# Mutating a nanobody against flagellar protein FlaF

The target was FlaF from an unclassified Hyphomicrobiales bacterium, possibly a single domain of it: MSYGVSAYSKAKTTAELSPRELEATLLMKGAAKLESVKRDWDVRKGMDDALAYNRKLWTILVTSATDPTNPLPRKAKEDFGKLGVFVLQSLISLAAEPKIEQVNRLIEINATVASGLRN

The starting binder was a 125-residue nanobody: EVQLQASGGGFVQPGGSLRLSCAASGYTSDTYAIGWFRQAPGKEREFVSAIVTLDEPYTYYADSVKGRFTISRDNSKNTVYLQMNSLRAEDTATYYCAPIKLLYDYSSASGYSYWGQGTQVTVSS

The two are predicted to dock like this:
Amino acid sequence: MSYGVSAYSKAKTTAELSPRELEATLLMKGAAKLESVKRDWDVRKGMDDALAYNRKLWTILVTSATDPTNPLPRKAKEDFGKLGVFVLQSLISLAAEPKIEQVNRLIEINATVASGLRN
Amino acid sequence: EVQLQASGGGFVQPGGSLRLSCAASGYTSDTYAIGWFRQAPGKEREFVSAIVTLDEPYTYYADSVKGRFTISRDNSKNTVYLQMNSLRAEDTATYYCAPIKLLYDYSSASGYSYWGQGTQVTVSS
Repeated sequence: MSYGVSAYSKAKTTAELSPRELEATLLMKGAAKLESVKRDWDVRKGMDDALAYNRKLWTILVTSATDPTNPLPRKAKEDFGKLGVFVLQSLISLAAEPKIEQVNRLIEINATVASGLRN
Repeated sequence: EVQLQASGGGFVQPGGSLRLSCAASGYTSDTYAIGWFRQAPGKEREFVSAIVTLDEPYTYYADSVKGRFTISRDNSKNTVYLQMNSLRAEDTATYYCAPIKLLYDYSSASGYSYWGQGTQVTVSS
């Protein structure tokens, strides 16, 4: 995967086609939506949107990671699958009982995975 | 699992237009991320365009088609479209649609093992 500067240059010519840039950008948007919910925790404006966005994204990621035809190493697929199940379960729990510390954890997961994909 | 059917191909003159359809049956989260690929005779299959539908559609294009092709999705019909304008002879190919594989180079055809039937686009005077 191309590093950020090279991938950015390709995005200017072949437009957001780097696979790592696509995933990282979508994950960071998921983190930003969750961060926005924290601005007024009593209201939690945008919580349903943030949860739905992250659920759809992580479902795609988990489905890709657990696809036996995905050429990633088995260990990486297993680790992503376990992380994805944790994220999806956390999103369900947040919908039933909002907890700011769990939102913080999901923000960190999205950002950490996004950073790892770009490097 | 999701079954994808590409259709809408045909013969067209250079400069003409054509709209391809990719219809998905059954609902899964995999239908949120769909891509178009094409293969000309004697060449490797190559990426054309992709759409990822989350809170809004996110679209991506190969450099060779950017500005001429537009990918879109009609969620009410669970159908993805590829509007191809300003067609050229080099766009002649069999076009395929498939779910995008994230966590892998989604633009690399080598990472895909399942290809449904394609639809032929022939651009000739």

The site spanned two helical stretches of the target, roughly P19 to K33 and Y53 to A65, along with neighboring loops and helix residues. The binder met it mainly through CDR2 and CDR3. Numbering runs sequentially along each chain, not by an antibody scheme.

All structures and changes in binding described here were computed, not measured. Each candidate was built on the best design so far, the baseline, and compared with it.

## T53E and L54I

In CDR2, T53 only grazed target K56. L54 lay against target L26, Y53, K56 and L57, and its backbone hydrogen-bonded to K56.

The candidate came out ahead in the prediction and became the baseline. E53 made no steady contact, while I54 kept all of leucine's partners except L57. Binder Y104 gained a hydrogen bond to target T69, but neither mutation could be credited individually.

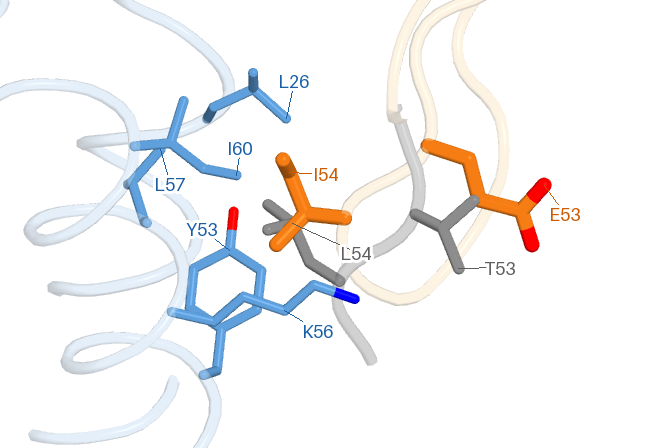
L54I and T53E near target L26, Y53, K56, L57 and I60, with old side chains gray, new ones orange and target residues blue. Throughout, dashed lines are the polar contacts of just the one model drawn; some don't hold up in repeat predictions, and the text doesn't count them.

## I100A and K101R

In CDR3, I100 had no lasting target contact, and K101 formed a salt bridge with target D67.

Predicted affinity was lower, so the pair was dropped. A100 also made no contact, and R101 only brushed target S64 and T69. Losing the salt bridge may have mattered, though either mutation could have been responsible.

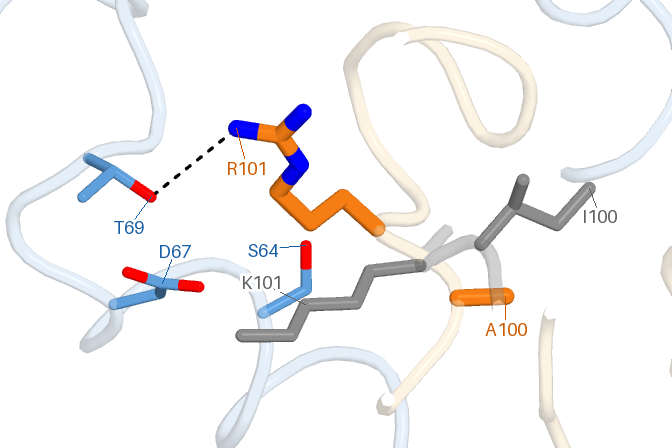
K101R and I100A with target S64, D67 and T69.

## I54D and L102W

Binder I54 rested on target L26, Y53 and K56, while L102 in CDR3 nestled against target E23, L26, I60 and L61.

This candidate was far inferior by the score and was discarded. The pose shifted, with D54 forming a salt bridge to target K56 and W102 scarcely reaching S64. One new charge pair probably could not replace two sets of hydrophobic contacts.

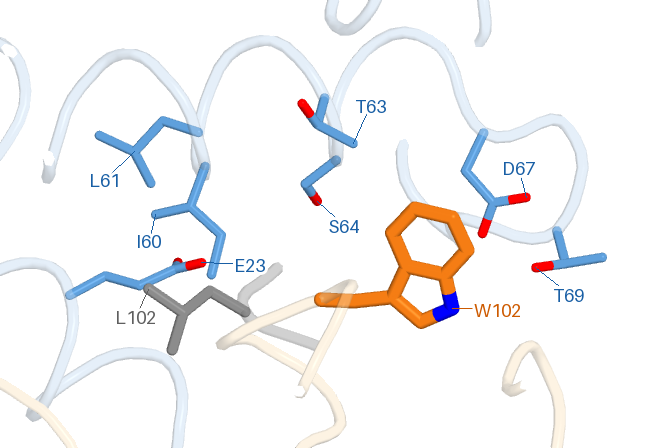
L102W among target E23, I60, L61, T63, S64, D67 and T69.

## I100A

Here I100, which had no steady partner on the target, was mutated alone.

The candidate came out behind in the prediction, and isoleucine stayed. The contacts did not explain this, although the larger side chain may have supported CDR3 from within. The earlier paired result therefore could not be pinned on K101R.

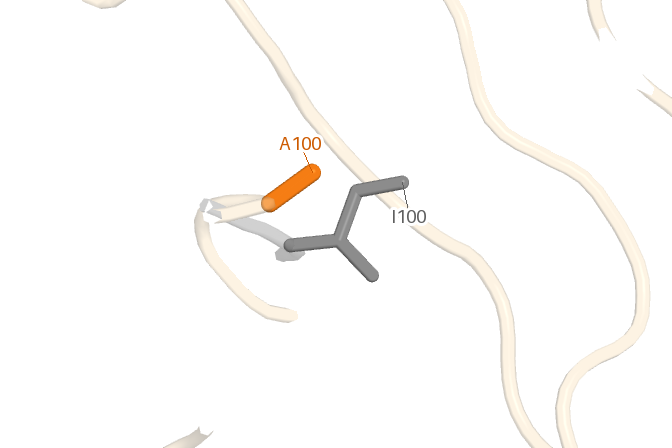
I100A, with no target residue close enough to draw.

## V52I

V52 in CDR2 touched target L22, and isoleucine added one carbon.

Predicted affinity fell, and the baseline stood. I52 reached both target L22 and L26, but binder I54 lost L26 and its backbone bond to K56. In this setting, the extra bulk may have displaced its neighbor.

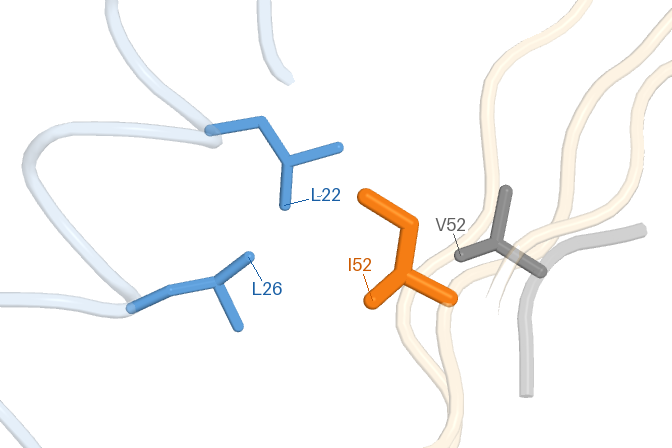
V52I beside target L22 and L26.

## L103T

In CDR3, L103 sat against target L61, S64, A65 and F80, with a backbone hydrogen bond to E23.

Threonine was inferior by the score and was not kept. It held the backbone bond and added a hydrogen bond to target N70, but lost A65 and F80. A short, polar side chain probably filled this largely hydrophobic pocket less well.

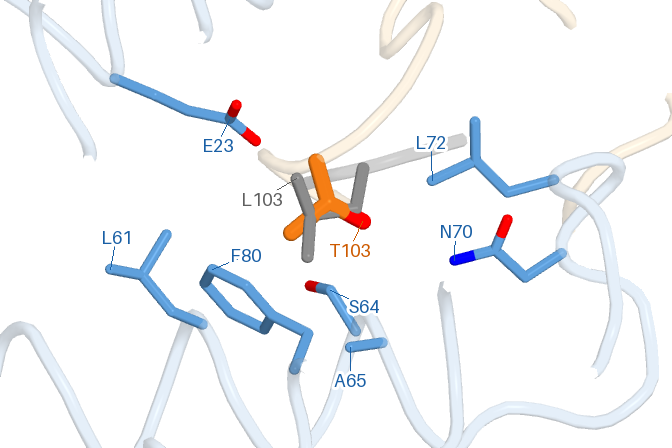
L103T with target E23, L61, S64, A65, N70, L72 and F80.

## Y32A

The ring of Y32, in CDR1, leaned on target I60.

Alanine came out behind in the prediction and was set aside. It hardly reached I60, and binder Y104 lost its contacts with target T69. Removing the ring may have cost packing that nothing else replaced.

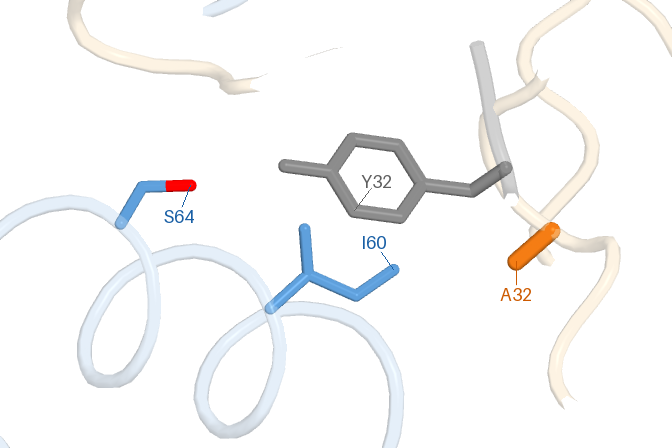
Y32A near target I60 and S64.

## Y32T, V52I and K101R

These mutations spanned all three CDRs. Y32 had contacted target I60, V52 had touched L22, and K101 had paired with D67.

Predicted affinity was higher, making this the new baseline. In a shifted pose, T32 had no steady contact, I52 met target L26, and R101 lay on target N70 and P71. Binder I100 gained a backbone bond to target S64. Since V52I had lost ground alone, the benefit probably depended on the combination or its new pose.

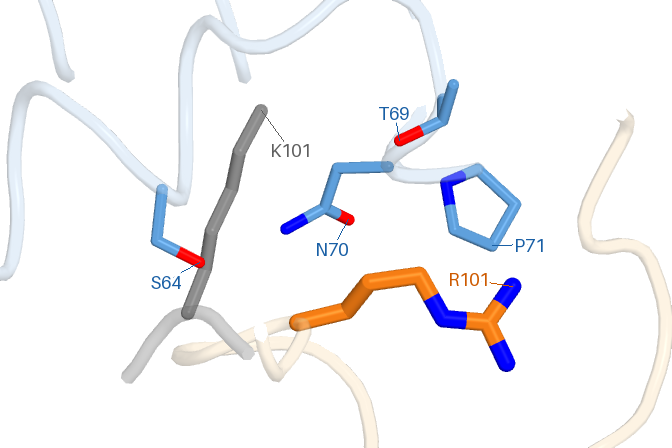
K101R with target S64, T69, N70 and P71, the old binder overlaid on the new pose.

## Y106E

Y106 in CDR3 covered target P19 and E23.

The candidate fell far behind in the prediction and was abandoned. E106 only skimmed target P19 and R20, the pose moved, and binder D55 lost its salt bridge to target K29. Aromatic rings stack well on proline, whereas glutamate probably offered little packing and may have been repelled by E23.

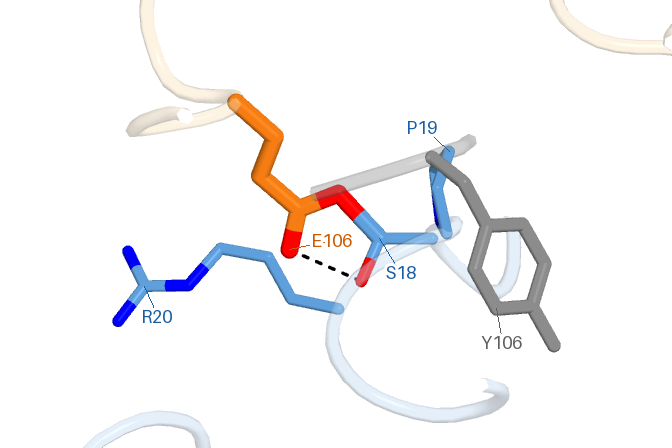
Y106E with target S18, P19 and R20, the old binder overlaid on the new pose.

## Y58F, L103Y and Y104F

Y58 in CDR2 touched target L26 and hydrogen-bonded to K29. L103 contacted target L61, A65, F80 and L117, and Y104 lay on P71 and L72. Both CDR3 residues made backbone bonds to target R20.

Predicted affinity was much lower, and none of the three was retained. F58, lacking a hydroxyl, lost the K29 bond. Y103 lost L61 and A65, F104 lost L72, and both R20 bonds disappeared. Any of these losses could have contributed.

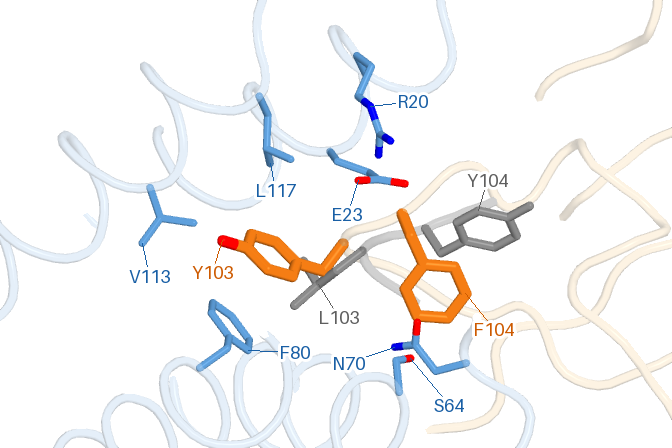
L103Y and Y104F with target R20, E23, S64, N70, F80, V113 and L117.

## S29F

S29 in CDR1 had no steady contact with the target.

Phenylalanine was superior by the score and entered the baseline. It made no steady contact either, but binder T31 now met target T59, and the backbone of binder E53 bonded to target K56. The effect was presumably indirect, perhaps through a reshaped CDR1.

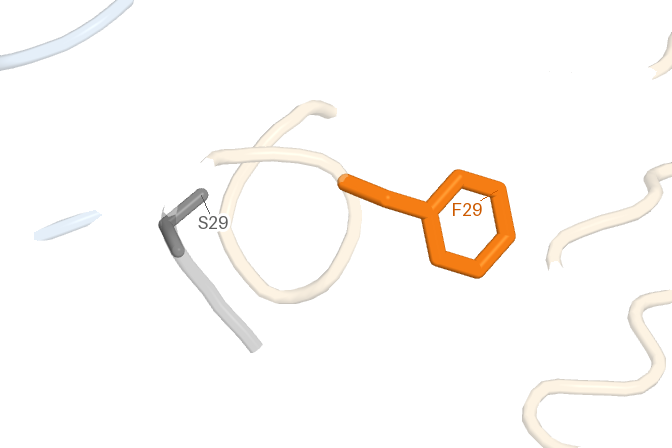
S29F, with the old binder overlaid on the new pose and no target residue close enough to draw.

## L102T and L103Y

Binder L102 was packed against target E23, I60, L61 and S64, and L103 against L61, F80 and L117.

This pair came out far behind in the prediction and was dropped. The pose shifted, T102 packed only against I60, and Y103 lay against E23, L72 and L117. Neither reached L61, suggesting that the leucines fitted this surface better, though their roles were not separated.

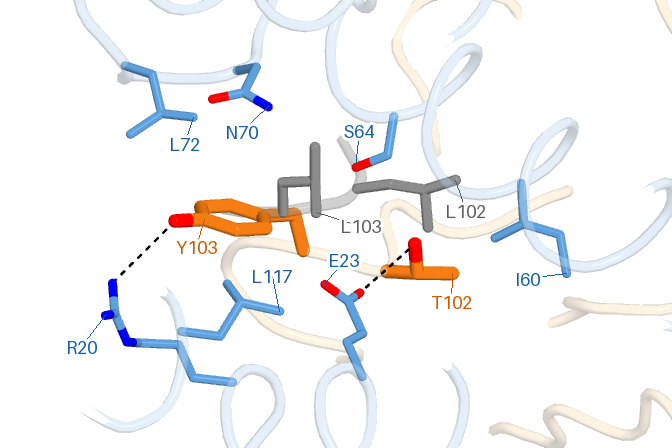
L103Y and L102T with target R20, E23, I60, S64, N70, L72 and L117.

## Y58K

Binder Y58 set its ring against target L26 and hydrogen-bonded to K29.

Lysine was far inferior by the score, so tyrosine remained. K58 made only glancing contact with target L22 and L26. It probably gave up both the packing and the hydrogen bond while bringing a positive charge near K29.

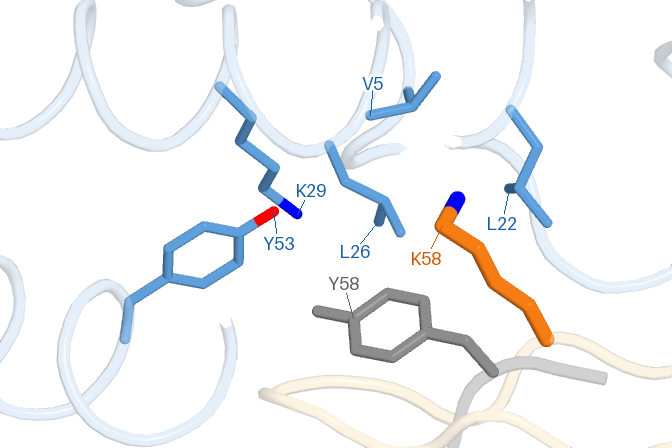
Y58K with target V5, L22, L26, K29 and Y53.

## I52V, I54L and R101K

These mutations restored three starting residues. I52 had touched target L26 and I60, I54 had contacted L26, Y53, K56 and L57, and R101 had rested on N70 and P71.

Predicted affinity dropped sharply, and the baseline was unchanged. The pose shifted, V52 lost I60, and L54 lost L26. K101 regained its salt bridge to target D67, which evidently did not offset the combined changes.

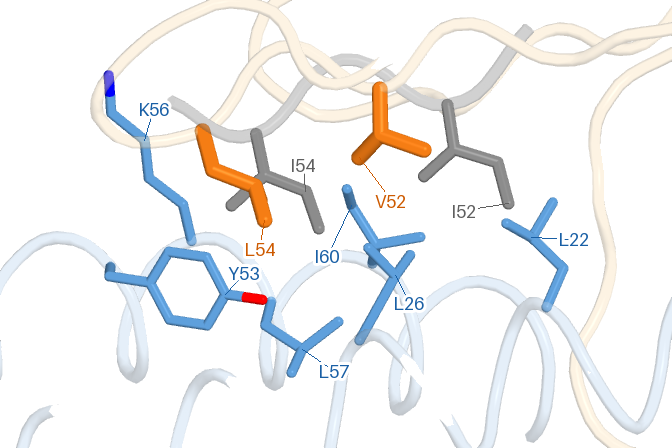
I54L and I52V with target L22, L26, Y53, K56, L57 and I60.

## E53R

E53 in CDR2 engaged target K56 only through its backbone, and arginine reversed its charge.

The candidate was about level in the prediction, so glutamate stayed. R53 just grazed target K56 and I60, suggesting that side-chain charge mattered little here.

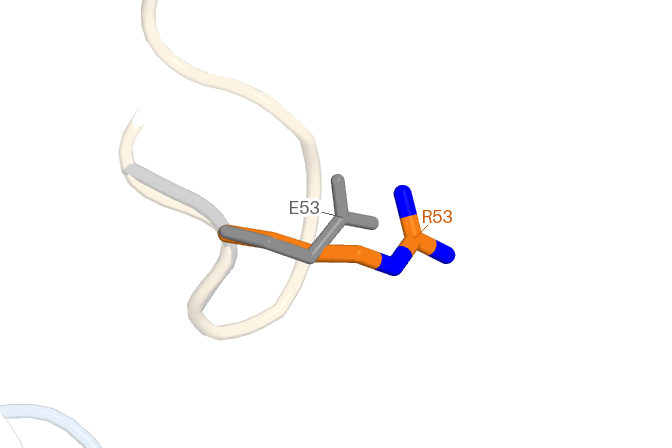
E53R, with no target residue close enough to draw.

## The final design

The best design carried S29F, Y32T, V52I, T53E, L54I and K101R. It was far superior to the start by the score, and its interface was modelled with confidence.

Final sequence: EVQLQASGGGFVQPGGSLRLSCAASGYTFDTTAIGWFRQAPGKEREFVSAIIEIDEPYTYYADSVKGRFTISRDNSKNTVYLQMNSLRAEDTATYYCAPIRLLYDYSSASGYSYWGQGTQVTVSS

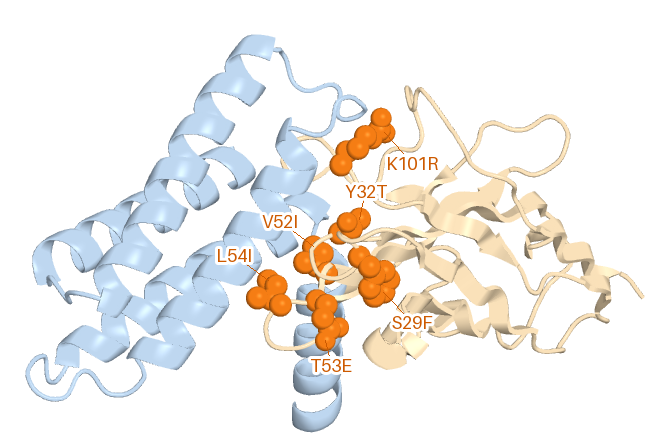
The final complex, with the target pale blue, the binder pale orange and the mutated side chains as orange spheres.

## What this target wants from a binder

The predictions favored a hydrophobic center. Binder L102 and L103 covered target I60, L61, F80 and L117, while backbone bonds tied CDR3 to target R20, E23, S64 and N70. Binder I52 and I54 packed around target L26, and R101 and Y104 against target P71, although those residues were only favored in combinations.

At the edges, the predictions favored tyrosine at binder 58, beside target L26 and K29, and at 106, over target P19. Acidic binder residues D30, D55 and E56 paired with target K56, K29 and K33, but were never mutated. Binder F29 and I100 were preferred despite lacking steady side-chain contacts, and position 53 tolerated either charge.

The changes to avoid, on these predictions, were lysine at 58, glutamate at 106, alanine at 32 or 100, and threonine at 103. Every candidate that replaced either central leucine came out behind, whether the substitute was smaller or bulkier.